A surface made largely of loops, where aromatic and aliphatic side chains lie among polar groups and open backbone, asks a binder to cover greasy patches while satisfying the hydrogen bonds between them. That was the problem posed to a 76-residue minibinder by molybdopterin-guanine dinucleotide biosynthesis protein B from Helicobacter.

Target sequence: MVRIVAFGGVSNSGKTTLIEKLILLLSDKYDILAIKHDSKNKAVFDTYGKDSEKFFRAGADVVISSNEKSAIFLHNKQELQKICLDFAFKDYIFIEGYKDIVIPRICVARGKIFYEEIKNSHAIAIDDMDLSWQKNSFCGEILNLNEVMMIFKWIEKNAKTPKELGWI

Starting binder: QKASPEVIAQLQALVEAIRNSKTLEEFNALIDAFNKLLFDNGLFPKTIPPSILPEIDRKDVEEKAKQAEQIVKDLQ

The predicted pose of the binder on its target:
Amino acid sequence: MVRIVAFGGVSNSGKTTLIEKLILLLSDKYDILAIKHDSKNKAVFDTYGKDSEKFFRAGADVVISSNEKSAIFLHNKQELQKICLDFAFKDYIFIEGYKDIVIPRICVARGKIFYEEIKNSHAIAIDDMDLSWQKNSFCGEILNLNEVMMIFKWIEKNAKTPKELGWI
Amino acid sequence: QKASPEVIAQLQALVEAIRNSKTLEEFNALIDAFNKLLFDNGLFPKTIPPSILPEIDRKDVEEKAKQAEQIVKDLQ
Repeated sequence: MVRIVAFGGVSNSGKTTLIEKLILLLSDKYDILAIKHDSKNKAVFDTYGKDSEKFFRAGADVVISSNEKSAIFLHNKQELQKICLDFAFKDYIFIEGYKDIVIPRICVARGKIFYEEIKNSHAIAIDDMDLSWQKNSFCGEILNLNEVMMIFKWIEKNAKTPKELGWI
Repeated sequence: QKASPEVIAQLQALVEAIRNSKTLEEFNALIDAFNKLLFDNGLFPKTIPPSILPEIDRKDVEEKAKQAEQIVKDLQ
């Protein structure tokens, strides 16, 4: 059953870099799905003018199936729970964003922290030099952003299945 | 670090509300209010993570209430 963990933090915090490092570390052993919340509708999807994009613009959902990769473009919003359940056969789902949903969450912090970024966090991953106060005061766990294997050990212990989250 | 008597009273009321929570949604909302009050008064990083259990659990409620209570004691 898939295990789910989310990552928070401002866009310049190193959040995406940490997720990328974890995938690089783990993808030869584990089947991983990454989910990104595009809350500001800034994602660039298909290329304008390609056949698949023309089909999409005409109103179809589209599948592009290549020898070594595939893409799916859908006209509707996909709810997080549904995406996670549709991919329950994965080993891990790493979620970037969805800050208001209570799931196991690592806040990646650099410099000043705003409450909205630490909200609903269970661990804070910091560079040793940035947020020394967190080592003494946060009741959740403090992780070293430079120790990617140790962050994975936290994920192994704390990531939750859909059943453990009460989704099924 | 020390909080004003008014902030202490508000935090103490939230500890009692947390301890008396009856639903998971109420419990996590009260944890959020406690953390936000700390943050708004410059008392960050004394914050408590929300519960990720699927339903409210009295052992978890008491554990987090004790954590909150200790934070308030340290601010007095």

All structures and changes in binding described here were predicted, not measured. Residues numbered above 100 belong to the target, and the rest to the binder.

At the start, Asp32, Asn35, Lys36 and Phe39 on the binder's second helix gathered around target Tyr115. The following loop, from Phe44 to Ile52, ran across target Trp133, Cys139 and His122. Each variant was made from, and compared with, the best design so far, called the template.

With Phe44→Ile and Pro54→His, both in the binder's loop, binding was predicted to be poorer. Phe44 had rested against target Ile113, Ile118 and Trp133, while Pro54 only grazed Glu164, Leu165 and Gly166. The variant could not be placed reliably on the target, so its contacts offered no explanation.

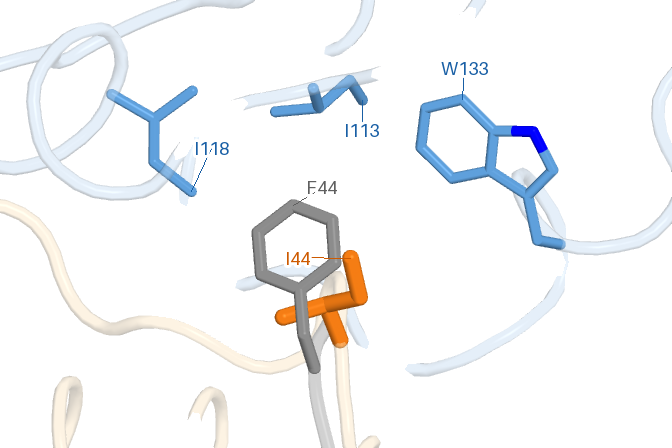
Phe44→Ile beside target Ile113, Ile118 and Trp133, with the old side chain gray, the new one orange and target residues blue. In every panel, a dashed line is a polar contact in that particular model; the discussion ignores those that don't recur across predictions.

Versus the template, Lys46→Tyr in the loop with Asp60→Glu in the third helix bound far better in the model. Lys46 had hardly reached target Ser137, whereas tyrosine packed against it, and binder Phe39 gained contact with target Ile118. Position 60 had no steady contact before or after. The broad aromatic ring therefore seemed the likelier contributor, though it was not tested alone. Both substitutions were carried forward.

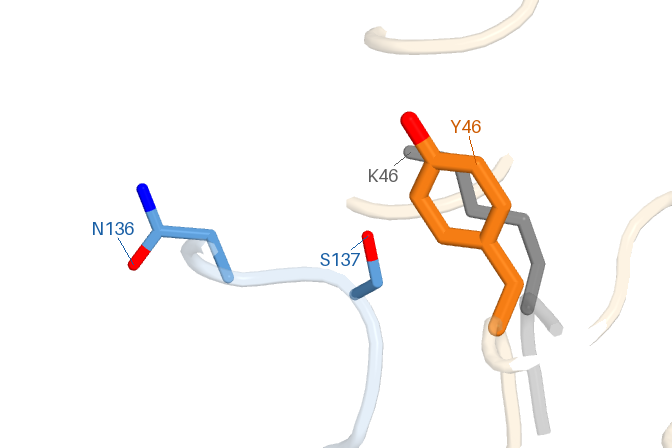
Lys46→Tyr beside target Asn136 and Ser137.

The variant with Thr47→Ser and Leu53→Ala, both in the loop, showed better predicted binding. Serine, lacking threonine's methyl group, gave up packing on target Phe138 but kept the backbone-to-backbone hydrogen bond with Cys139. Neither residue at position 53 engaged the target steadily. These contacts did not explain the gain. Both substitutions entered the template.

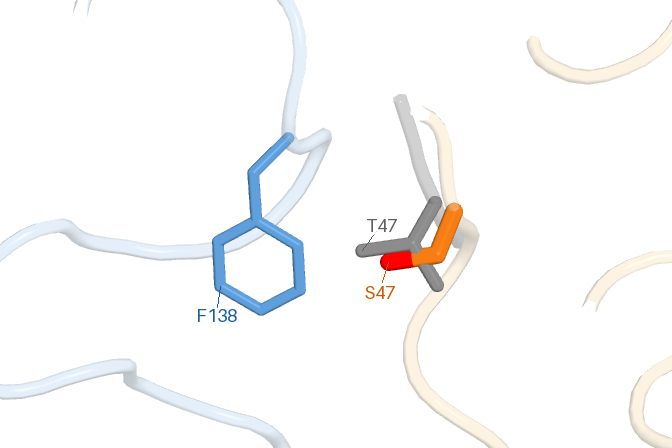
Thr47→Ser next to target Phe138.

Asn35→His in the second helix with Gln67→Met in the third gave a large loss in computed affinity. Each new side chain kept its predecessor's partner, target Tyr115 and Cys139 respectively. However, binder Asp32 lost its backbone hydrogen bond to Tyr115, and both Asp32 and Lys36 stopped packing on that ring. The bulkier histidine may have unsettled this cluster, although the methionine could also have contributed.

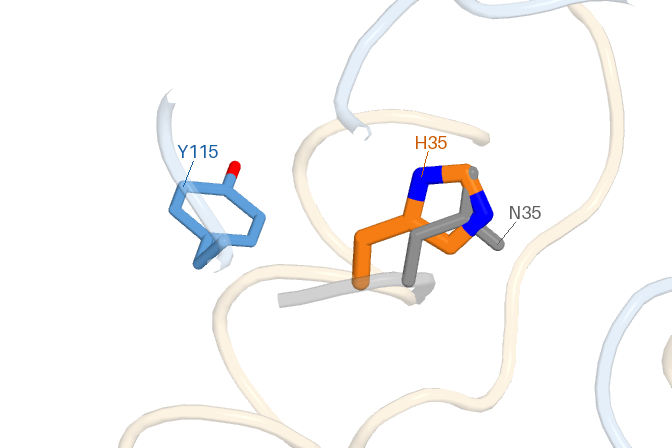
Asn35→His next to target Tyr115.

When Asn35→Ser in the second helix was paired with Pro50→Ser in the loop, binding was expected to be much poorer. Asn35 had leaned on target Tyr115. Pro50 had fitted against Val102, Asn120 and His122, its backbone hydrogen-bonded to the histidine. No dependable model of the new complex emerged. Replacing proline removes both a nonpolar ring and a backbone restraint, a plausible cost that could not be separated from shortening residue 35.

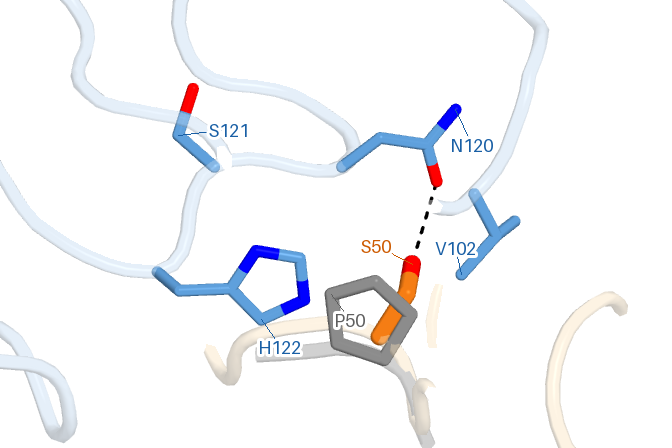
Pro50→Ser among target Val102, Asn120, Ser121 and His122.

Compared with the template, the loop substitutions Pro45→Val and Ile48→Ala were predicted to bind far worse. Pro45 had touched target Trp133 and Ser137, while valine kept only Ser137. Position 48 still just brushed Cys139. Binder Phe44 lost its packing on target Ile118, Ile124 and Trp133, while Tyr46 reached Ile118 and Ser121 and hydrogen-bonded to the latter's backbone. The loop appeared to have rearranged, with the new contacts failing to make up for those lost.

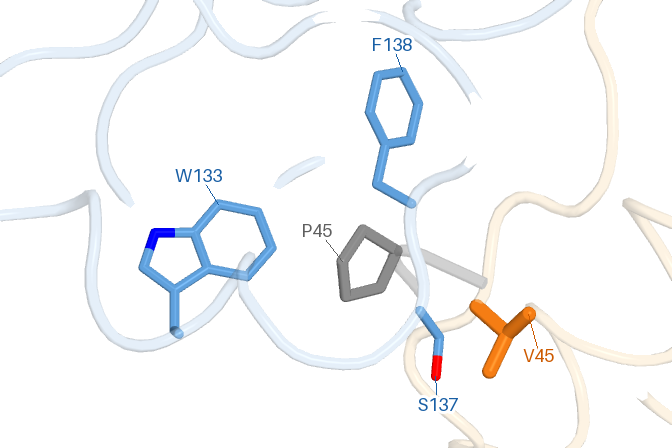
Pro45→Val beside target Trp133, Ser137 and Phe138.

The variant with Lys36→Arg and Phe39→His, both on the second helix, showed much poorer modelled binding. Lys36 had lain against target Tyr115, and Phe39 had covered Ile113, Phe114, Tyr115 and Ile118. A smaller, polar imidazole would be expected to suit that hydrophobic patch less well than a phenyl ring. The variant's placement was uncertain, however, and arginine may have shared the blame.

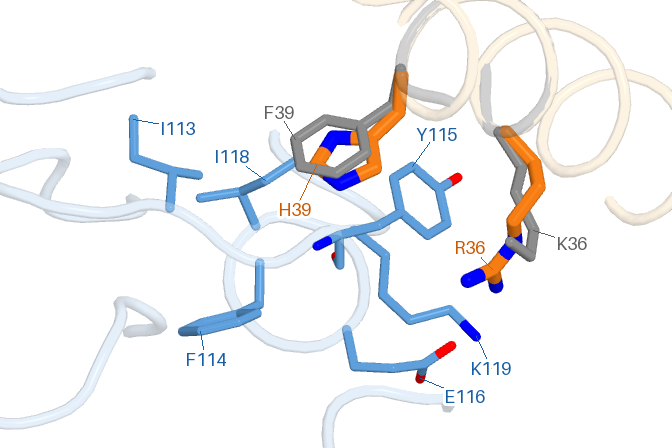
Phe39→His and Lys36→Arg laid onto the earlier design's pose, near target Ile113, Phe114, Tyr115 and Ile118.

Pro45→Tyr with Pro49→Asn, both in the loop, brought a large loss in predicted affinity. Tyr45 kept contact with target Ser137 and added a backbone hydrogen bond to it, but left Trp133. Pro49 had packed on His122, Phe138, Cys139 and Gly140, whereas asparagine merely skimmed Ser121. Binder Ser47 also lost its backbone bond to target Cys139, Phe44 lost Ile124, and Tyr46 lost Ser137. Such widespread losses suggested that one or both prolines helped shape the loop.

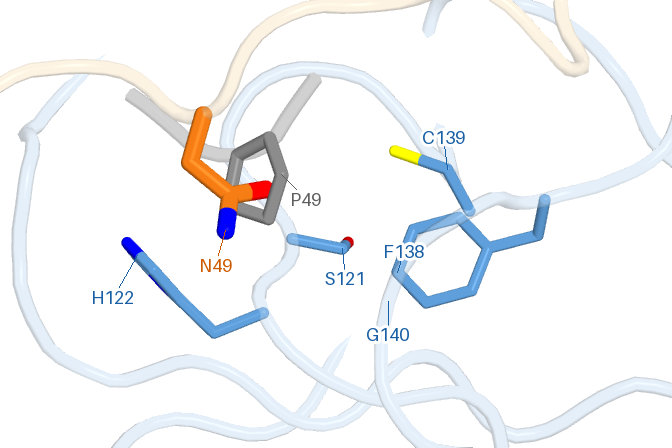
Pro49→Asn among target Ser121, His122, Phe138, Cys139 and Gly140.

With Leu24→Arg in the second helix and Phe44→Leu in the loop, binding was predicted to be better. Leu24 had made no steady contact, and arginine only just reached target Val102. Leu44 packed on Ser137 in place of phenylalanine's partners Ile118, Ile124 and Trp133. Binder Tyr46 left Ser137, gaining Ile118, Lys119 and a hydrogen bond to the backbone of Asn120, while Pro49 lost Gly140. The smaller leucine may have made room for the tyrosine, though its effect was not isolated. Both substitutions were kept.

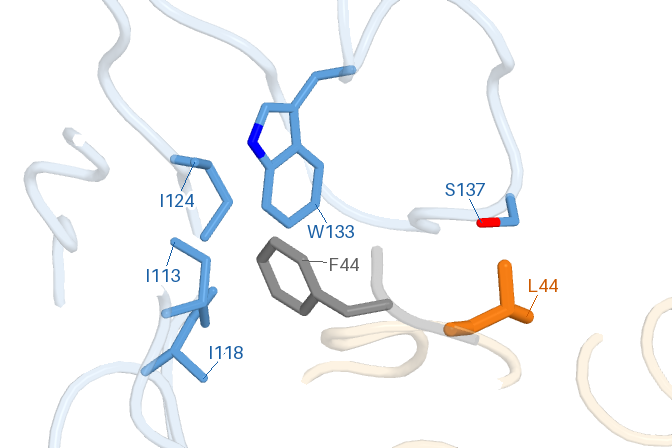
Phe44→Leu among target Ile113, Ile118, Ile124, Trp133 and Ser137.

Against this new template, Asn35→Val in the second helix with Tyr46→Glu in the loop was computed to bind far worse. Asn35 had contacted target Tyr115. Tyr46 had packed on Ile118, Lys119, Ser121 and Phe138 and hydrogen-bonded to the backbones of Asn120 and Ser121. The variant had no trustworthy bound structure. Glutamate probably could not replace the aromatic packing, and valine, being β-branched, may also have sat poorly in the helix.

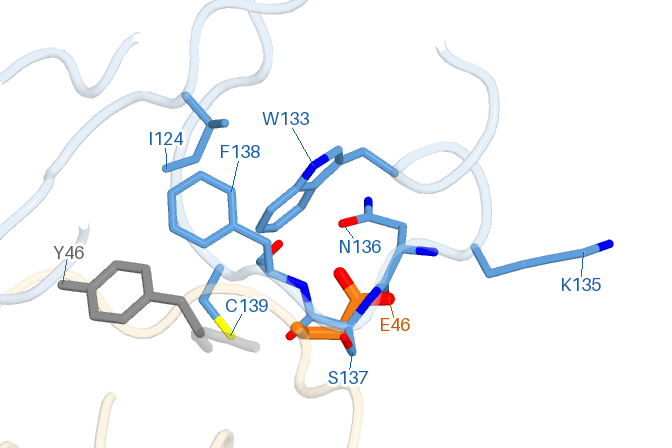
Tyr46→Glu laid onto the earlier design's pose, near target Ile124, Trp133, Ser137 and Phe138.

The loop variant Leu44→Glu with Tyr46→Trp showed much poorer predicted binding. Glutamate lost leucine's contact with target Ser137 and found no steady replacement. Tryptophan kept Ile118 and Phe138 and added Ile124, but lacked tyrosine's packing on Lys119 and Ser121 and its hydrogen bonds to the target backbone. Binder Pro49 regained Gly140. Either the missing bonds or the charge at position 44 could have been responsible.

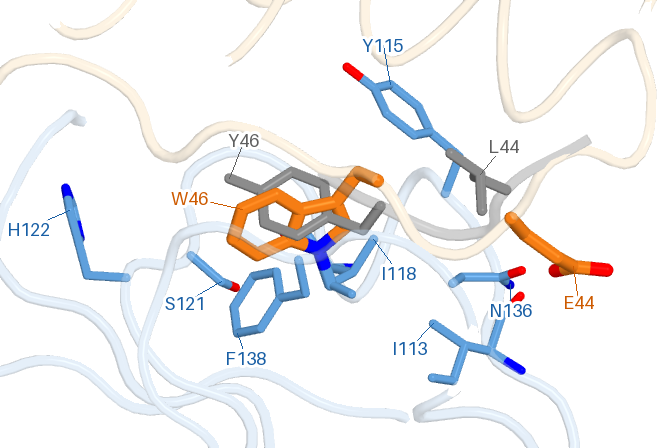
Tyr46→Trp and Leu44→Glu near target Ile113, Tyr115, Ile118, Ser121 and Phe138.

Lys36→Gln in the second helix with Ser51→Phe in the loop produced a steep fall in modelled affinity. Lys36 had packed on target Tyr115, as lysine's long chain can against a ring, while Ser51 had scarcely met Val102. Without a reliable placement for the variant, the shorter side chain at 36 and the added bulk at 51 both remained possible causes.

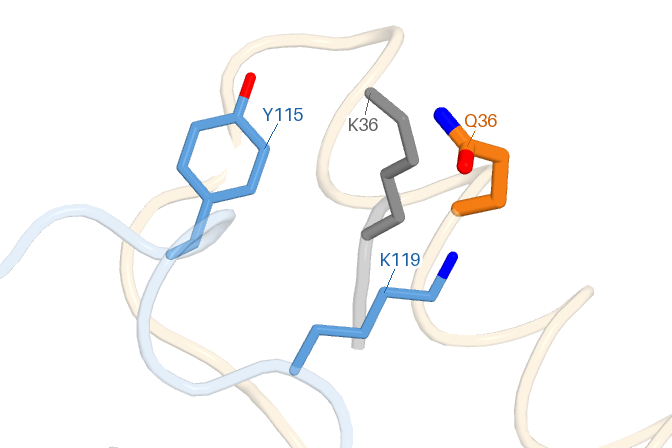
Lys36→Gln beside target Tyr115 and Lys119.

When Asn28→His in the second helix accompanied Tyr46→Val in the loop, binding was expected to be far poorer. His28 turned a glancing contact with target Val102 into packing and hydrogen-bonded to Asn120. Val46 packed only on Ser137, giving up all the partners tyrosine had in the template. At target Cys139, binder Ile71 took over from Gln67. The loss of the tyrosine's interactions probably outweighed anything the histidine added.

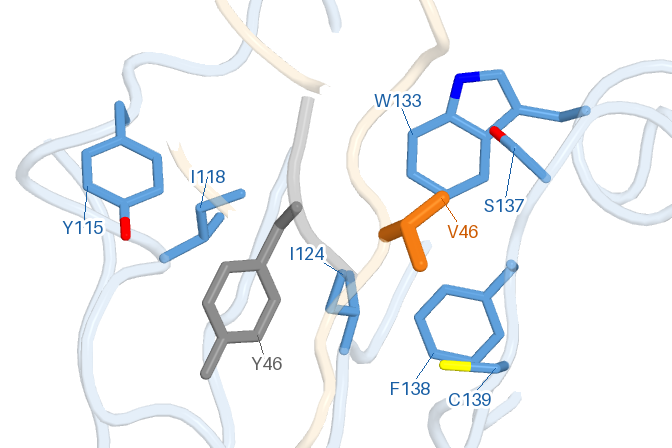
Tyr46→Val near target Ile118, Ile124, Trp133, Ser137 and Phe138.

Relative to the template, Asp32→Gly in the second helix with Ile52→Met in the loop was predicted to bind far worse. Asp32 had packed on target Tyr115 and hydrogen-bonded to it through both side chain and backbone, while Ile52 had rested on Pro104 and His122. The new complex was too uncertain to interpret. Glycine removes the carboxylate and tends to loosen helices, and flexible methionine may have fitted less snugly than isoleucine.

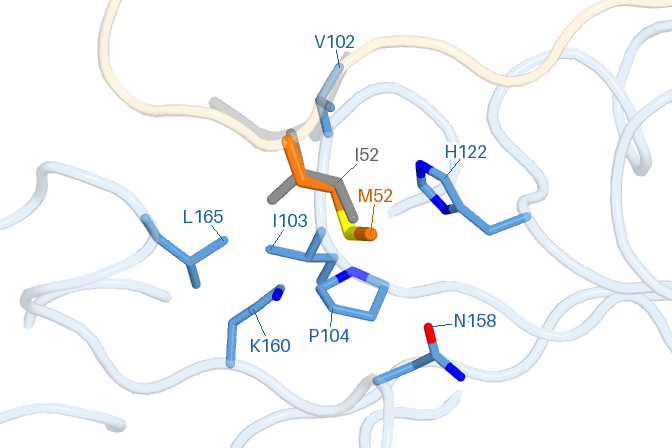
Ile52→Met near target Ile103, Pro104, His122 and Lys160.

The variant with Lys36→Trp in the second helix and Pro54→Ser in the loop showed much weaker computed binding. In the template, Lys36 contacted target Tyr115 and Pro54 contacted Gly166. As with the other variants that replaced Lys36, no convincing bound arrangement was found. This hinted that lysine suited the space beside Tyr115, but each of those variants carried a second substitution.

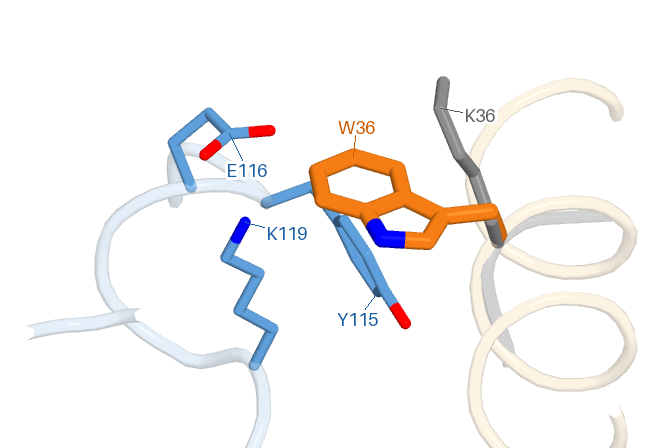
Lys36→Trp laid onto the earlier design's pose, beside target Tyr115, Glu116 and Lys119.

Phe27→Leu in the second helix with Tyr46→Trp in the loop led to a large loss in predicted affinity. Position 27 had no steady target contact in either form. Tryptophan packed broadly on Ile118, Ser121, His122, Ile124, Phe138 and Gly140, and binder Pro49 regained Gly140, yet tyrosine's hydrogen bonds to Asn120 and Ser121 were again absent. Wider packing apparently did not replace them, although Leu27 might also have weakened the binder's own fold.

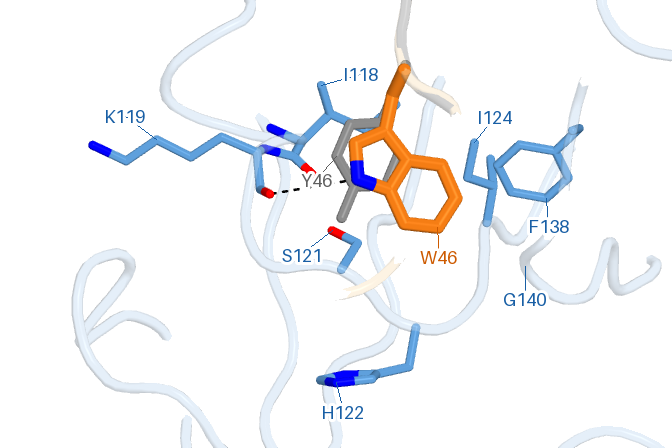
Tyr46→Trp among target Ile118, Lys119, Ser121, His122, Ile124, Phe138 and Gly140.

The best design overall carried Leu24→Arg, Phe44→Leu, Lys46→Tyr, Thr47→Ser, Leu53→Ala and Asp60→Glu. It was predicted to bind far better than the start, and its interface was modelled with confidence.

Final binder: QKASPEVIAQLQALVEAIRNSKTREEFNALIDAFNKLLFDNGLLPYSIPPSIAPEIDRKEVEEKAKQAEQIVKDLQ

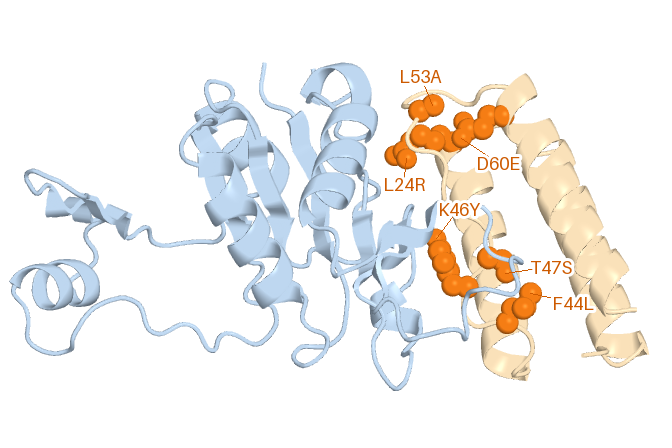
The whole final complex, with the target pale blue, the binder pale orange and side chains that differ from the start as orange spheres.

The predictions favored a binder that held this target with a helix and a loop together. On the helix, they favored Asp32 to hydrogen-bond with target Tyr115, Asn35 and Lys36 to flank that ring, and a nonpolar aromatic at 39 to cover Ile113 and Phe114. In the loop, they favored tyrosine at 46, which combined packing near target Ile118 and Phe138 with hydrogen bonds to the backbone of Asn120 and Ser121. Around it, the preferred loop had leucine at 44, a small residue at 47 pairing its backbone with target Cys139, and prolines at 45, 49 and 50 against Trp133 or His122. Ile52, Pro54 and Gln67 completed the contact surface.

The predictions argued against glutamate, valine or tryptophan at 46, against replacing the loop prolines, and against disturbing the cluster around target Tyr115. Because every substitution was tested in a pair, these preferences remained inferences, least certain at 24, 53 and 60, where the retained side chains made little or no contact with the target.